A tyrosine stands out on one helix of the target, an alpha/beta hydrolase family protein from Gammaproteobacteria, offering a ring to pack against and a hydroxyl to hydrogen bond with. Our 64-residue minibinder starts out using both. All structures and outcomes here are computed predictions, untested by experiment.

Target sequence: MAADRQFLILPGWQGSGPDHWQSHWQACLPGAERLQVADWHQPDPTDWLQALDQQVSQAEKPLVLIAHSLGCINLVRWAAQASPAQLQKLEAALLVAPADVERTGCPSALLPFAPIPQTPLAFPALVLGSLNDPAASAERVAELAGYWQVEHQILGAVGHINVASGHHRWEEGFYWLYRLLKEADTSVRAA

Starting binder: MTLKEFWETFIELGDLMEKIMENNEGESFFSVLLKNPEKGREYFRLRSKLPEFKEEYDKEEKQN

In silico complex, binder last:
Amino acid sequence: MAADRQFLILPGWQGSGPDHWQSHWQACLPGAERLQVADWHQPDPTDWLQALDQQVSQAEKPLVLIAHSLGCINLVRWAAQASPAQLQKLEAALLVAPADVERTGCPSALLPFAPIPQTPLAFPALVLGSLNDPAASAERVAELAGYWQVEHQILGAVGHINVASGHHRWEEGFYWLYRLLKEADTSVRAA
Amino acid sequence: MTLKEFWETFIELGDLMEKIMENNEGESFFSVLLKNPEKGREYFRLRSKLPEFKEEYDKEEKQN
């Protein structure tokens, strides 16, 4: 697991401020970068998809994507239209608390990201959900992971896994990144 | 810290966390550490080896 890899942080709606676990992880993980989009507050699905597409196309190292909420939906939307060459650049993806943009009462700013693709992901991934996430039920997270043909874990009553739910540093969350990378490394070696 | 040293520590920490929770399903990680001070000390020793790169926002606040 000493591979030379690039971490890329994919925040959700309104971005991830300095107290968000994604900001703490970005500071801790060697060389981690953050997706740059035109507007985190008024998200445009075309802009967000193009931003991710460019970052993947420019990557010179295997990518590990770390996504939260709407960022998870941007990732799967991108994956559904990515070329095989682009997909091969992904080492793994951690999808934390995907936002169900098809849920009743979804904020209008997020509706343009619907429909959520049901395309299997062509790279190792782990989806993390919560029993009491207002943005997606545990059952919905399991359903999405099934469409994407990836593993998932429900972490208990951990809210939306953001600052409001107490996930500032979220150091114990590194365990899930460890699990993902361990499994991805095993899959690469077996191939 | 070198990239190799980071990954060795990261993996060692992950292995420890997995072992800590092996017989403590359903409990919070930190409550398990409070019950077992020896495992808690090992966890925090390893965790202290991981660099915490100064966050851009925190860095700016300290310099202001």
């Amino acid at each position: 697991m000493a591979a030379d890899r690039q971490f890329l942080i994919l925040p959700g709606w309104q971005g991830s401020g300095p107290d968000h676990w994604q900001s703490h992880w970005q500071a801790c993980l060697p060389g981690a970068e953050r997706l740059q989009v035109a507007d985190w507050h008024q998200p445009d699905p075309t802009d967000w998809l193009q931003a991710l597409d460019q970052q993947v196309s420019q990557a010179e190292k295997p990518l590990v994507l770390i996504a939260h909420s709407l960022g998870c939906i941007n990732l799967v939307r991108w994956a559904a239209q990515a070329s095989p060459a682009q997909l091969q650049k992904l080492e793994a993806a951690l999808l934390v608390a995907p936002a169900d943009v098809e849920r009743t009462g979804c904020p209008s700013a997020l509706l343009p990201f619907a429909p959520i693709p049901q395309t299997p992901l062509a790279f190792p991934a782990l989806v993390l959900g919560s029993l009491n996430d207002p943005a997606a039920s545990a059952e919905r997270v399991a359903e999405l992971a099934g469409y994407w043909q990836v593993e998932h874990q429900i972490l208990g009553a951990v809210g939306h896994i953001n600052v409001a739910s107490g996930h500032h540093r979220w150091e114990e969350g590194f365990y899930w990144l460890y699990r993902l990378l361990k499994e991805a490394d095993t899959s690469v070696r077996a191939a | 810290m070198t990239l190799k040293e980071f990954w060795e520590t990261f993996i060692e920490l992950g292995d420890l966390m997995e072992k800590i929770m092996e017989n403590n399903e359903g409990e919070s990680f930190f409550s398990v550490l409070l019950k077992n001070p020896e495992k808690g000390r090992e966890y925090f020793r390893l965790r202290s080896k991981l660099p915490e790169f100064k966050e851009e926002y925190d860095k700016e606040e300290k310099q202001n």

That tyrosine, Y178, meets F10, I11 and D15 on the binder's first helix. Along this helix, L3, F6 and W7 add nonpolar packing, and E18 pairs with target K182. Each variant is compared with the reference, the best design so far, beginning with this one.

The F6V and F53M substitutions together are predicted to reduce affinity greatly. In the reference, binder F6 rests on target L29 and P30, and loop residue F53 on target C28. The variant cannot be placed reliably. Removing both rings may leave this nonpolar patch poorly covered, though neither edit is isolated.

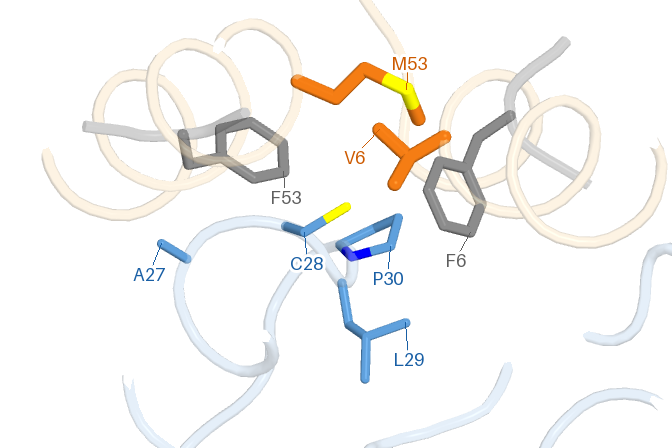
F6V and F53M overlaid on the reference pose near target A27, C28, L29 and P30, with old side chains gray, new ones orange and target residues blue. In every panel, a dashed line is a polar contact in that particular model; the text goes by what most predictions agree on, which may be fewer bonds.

Set against the reference, S28H is computed to be about equivalent. Neither serine nor histidine holds a lasting contact with the target from this binder loop, and the edit is not kept.

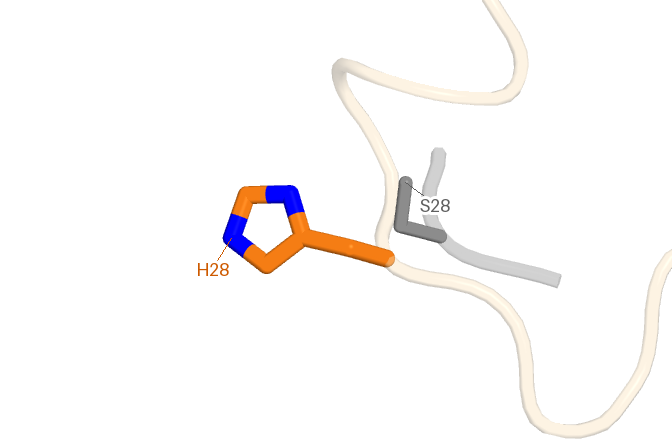
S28H, with no target residue near enough to draw.

R47M is likely detrimental to predicted binding. On the binder's third helix, R47 lies against target E171 and forms a salt bridge with it. Methionine cannot supply that charge pairing, which may be why the variant has no well-defined pose.

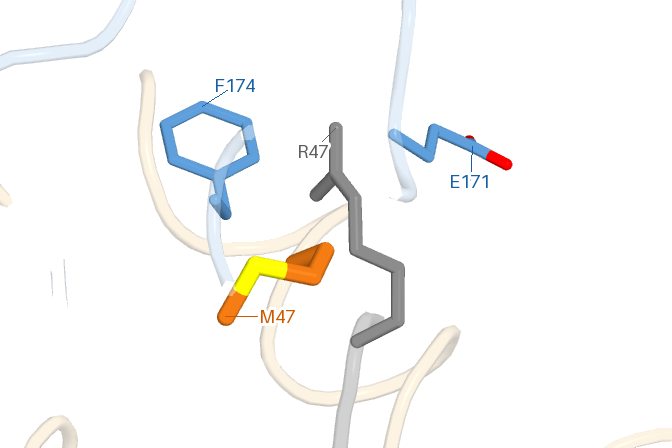
R47M beside target E171 and F174.

After I11P and R47Y, the binder is expected to show a large loss in affinity. The reference has I11 against target M1 and Y178, and R47 paired with target E171, while the variant's placement is uncertain. Proline lacks the backbone amide hydrogen a helix needs and plausibly distorts the first helix, but this pair cannot apportion blame.

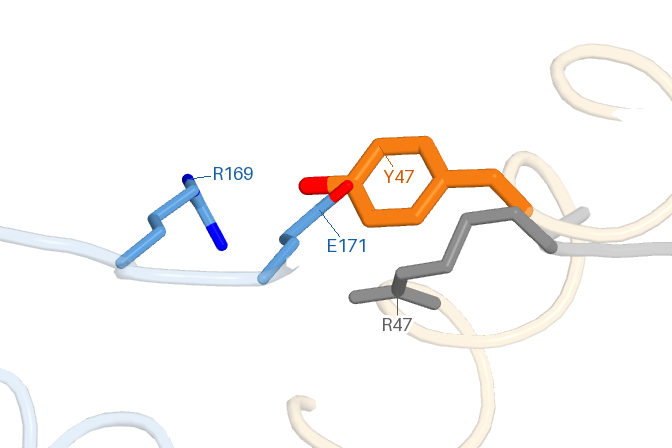
R47Y overlaid on the reference pose near target R169 and E171.

The F30D and R47Y substitutions together enhance predicted affinity. Y47 gives up the salt bridge but lies against both E171 and F174 of the target. Binder Y43 now touches E171 and hydrogen bonds to its backbone, and binder F10 reaches target L181. On the second helix, D30 trades packing against target E172 for an awkward closeness of like charges. The tyrosine therefore looks the likelier contributor, although neither edit is tested alone. Both carry forward into the new reference.

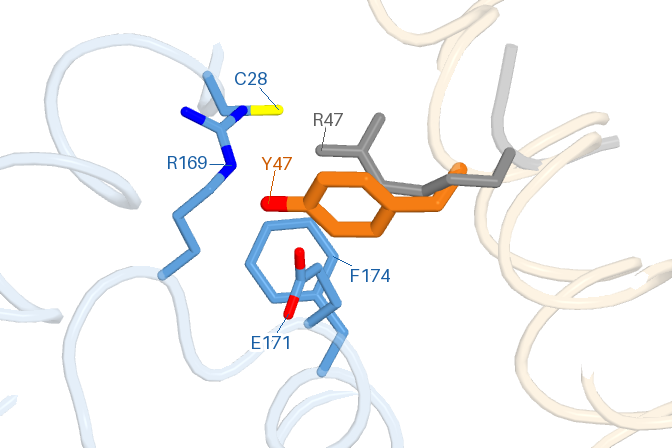
R47Y among target C28, R169, E171 and F174.

Compared with this reference, Y47I comes out roughly equivalent in the prediction. Isoleucine keeps target E171 but lets go of F174, and the new contacts of binder F10 and Y43 disappear. Those contacts alone thus seem not to explain the preceding gain. Y47 stays.

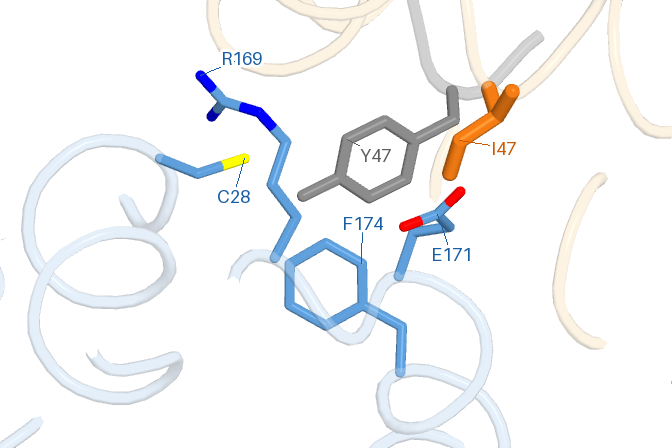
Y47I among target C28, R169, E171 and F174.

D15L with M17E is predicted to be strongly detrimental to binding. On the first helix, D15 hydrogen bonds to target Y178 and M17 leans on target Y175, whereas the variant finds no dependable pose. Leucine cannot make that bond, and glutamate would bring negative charge near target E172, so either edit could be responsible.

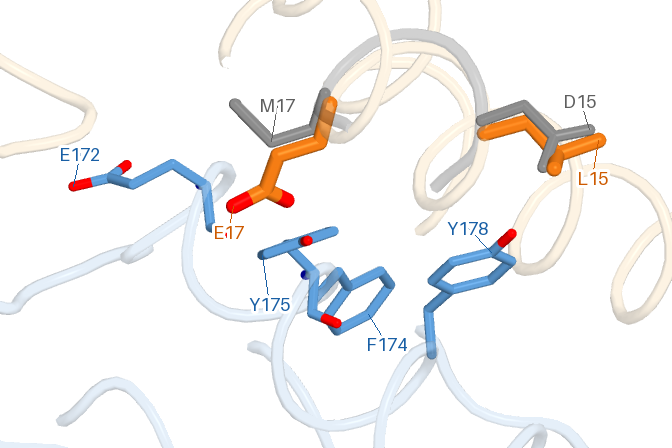
D15L and M17E overlaid on the reference pose near target E172, F174, Y175 and Y178.

After S28H, made on the present reference, the binder is expected to show a large gain in affinity. Where serine had no stable partner, histidine settles against target L131 and G156. Binder F29 now packs against target L155 and forms a backbone-to-backbone hydrogen bond with it, while binder M21 reaches target Y175. The same edit was neutral earlier, so F30D, R47Y or both presumably help bring the loop within reach. This variant becomes the reference.

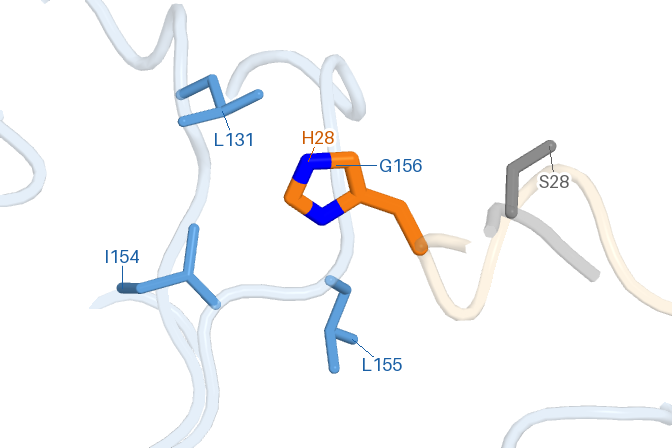
S28H beside target L131, I154, L155 and G156.

The E52S substitution is about neutral for predicted affinity. Loop residue E52, paired with target R169 in the starting design, by now only grazes target A27, and serine makes no lasting contact. There appears to be little to lose here, and the reference stands.

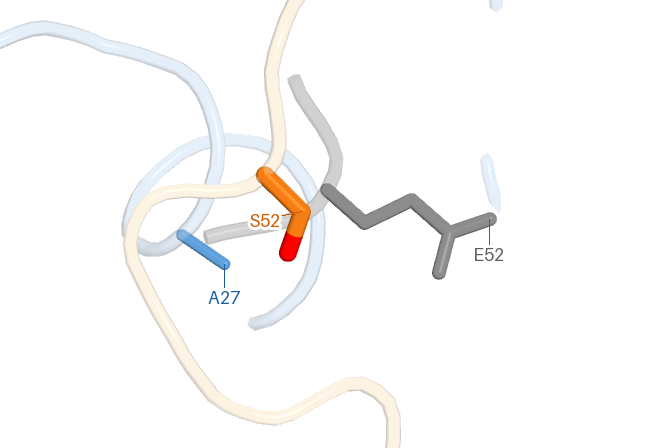
E52S near target A27.

Against the reference, L34K with Y47K is computed to be far worse. Position 34, on the second helix, has no steady contact with either side chain. K47 forms a salt bridge with target E171 but leaves F174. The binder shifts, losing the hydrogen bond from E18 to target Y178 and the packing of M21 and H28 on target Y175 and L131. The new charge pair apparently cannot compensate.

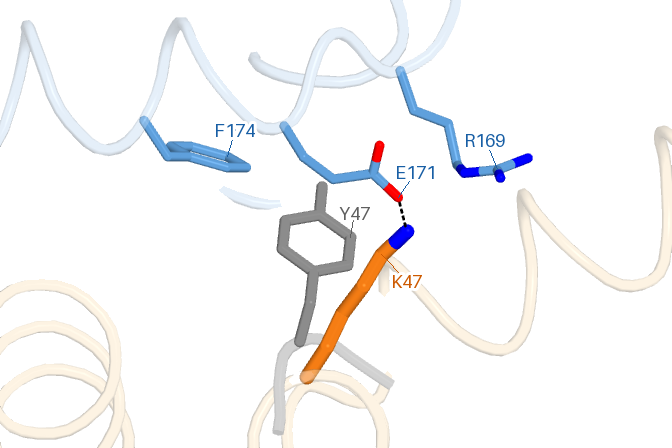
Y47K beside target R169, E171 and F174.

Y43F with F44L is likely very detrimental to modelled binding. Both third-helix positions still touch target E171, but F43 lacks the hydroxyl that bonded to its backbone, and binder M17 slips off target E172. That bond vanished with Y47I at no clear cost, so the smaller side chain at 44 may matter too.

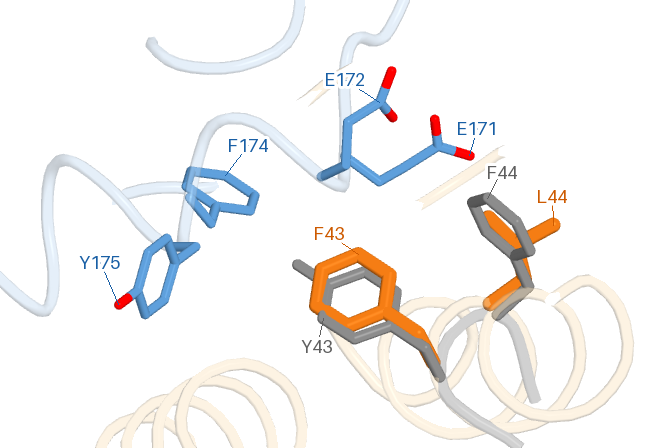
Y43F and F44L beside target E171, E172, F174 and Y175.

After I11Y, the binder is expected to show rough parity in affinity with the reference. I11 only brushes target M1 and Y178, while tyrosine packs more fully against Y178. Elsewhere, binder D30 stops packing against target L155. The ring seems tolerated without net benefit and is not kept.

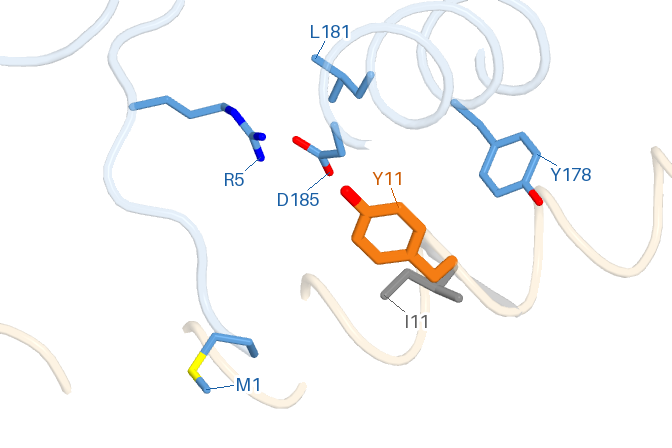
I11Y among target M1, R5, Y178, L181 and D185.

The H28S and Y47K substitutions together sharply reduce predicted affinity. S28 abandons target L131 and G156 and merely skims E172, and binder F29 loses its hold on target L155. K47 pairs with target E171 and still touches F174, though binder F10 no longer does. Undoing the histidine probably explains much of the loss, but lysine may add to it.

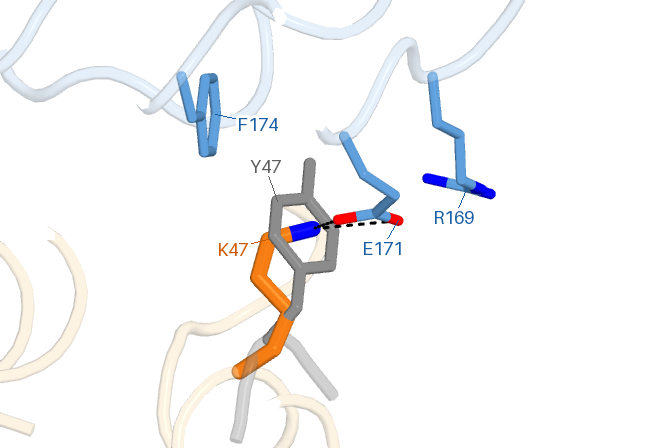
Y47K near target R169, E171 and F174.

Next to the reference, K4Q is computed to be worse. Neither side chain at this first-helix position steadily touches the target. Elsewhere, binder W7 and H28 gain packing while M17 and D30 lose some, and the contacts offer no clear explanation.

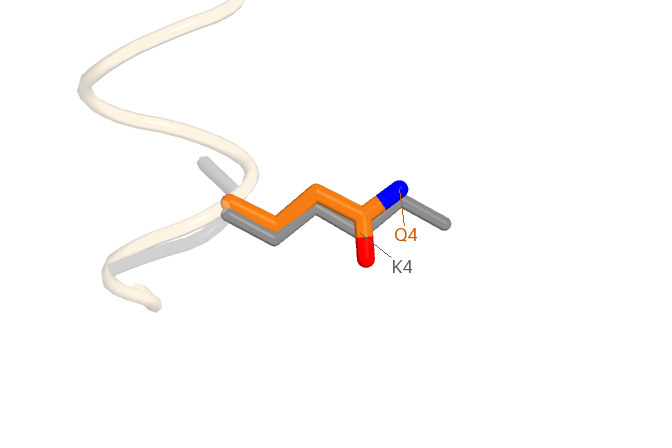
K4Q, with no target residue close enough to show.

L16Y with Y47K is predicted to be highly detrimental to binding. Position 16, on the first helix, has no stable partner before or after, and K47 pairs with target E171 while touching F174. Yet the binder moves, parting H28 from target L131 and F29 from target L155, and new packing against target Y178 and P18 apparently does not make up for it. Every variant containing Y47K fares far worse, which casts suspicion on lysine without isolating it.

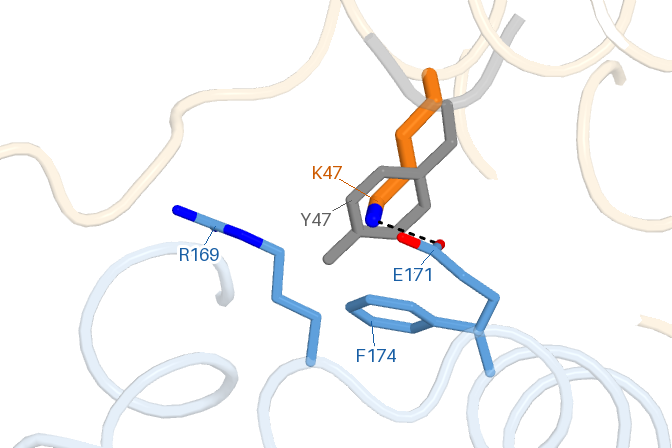
Y47K with target R169, E171 and F174.

The best design overall carries S28H, F30D and R47Y. It is predicted to bind far better than the start, with a confidently modelled interface.

Final binder: MTLKEFWETFIELGDLMEKIMENNEGEHFDSVLLKNPEKGREYFRLYSKLPEFKEEYDKEEKQN

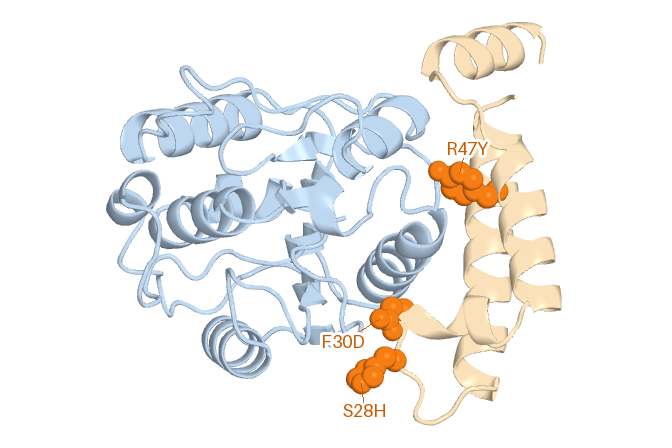
The whole final complex, with the target pale blue, the binder pale orange and the side chains that differ from the start as orange spheres.

For this target, the predictions favor a first helix with large nonpolar side chains: F6 over target C28 to P30, W7 and F10 around target F7, F174 and L181, and M17 and M21 on target Y175. Beside them, acidic D15 and E18 hydrogen bond to target Y178, and E18 pairs with target K182. They also favor histidine at binder 28, in the company of D30 and Y47, with the backbones of F29 and D30 bonding to target L155. On the third helix, they favor aromatic Y43 and F44 against target E171, and tyrosine at 47 spanning E171 and F174, although isoleucine does about as well where tried.

The predictions disfavor K4Q and, in the starting design, R47M. From paired edits only, they also argue against proline within the first helix, removing the rings at 6 and 53, exchanging polar and nonpolar character at 15 and 17, trimming 43 and 44, and lysine at 47, despite its salt bridge.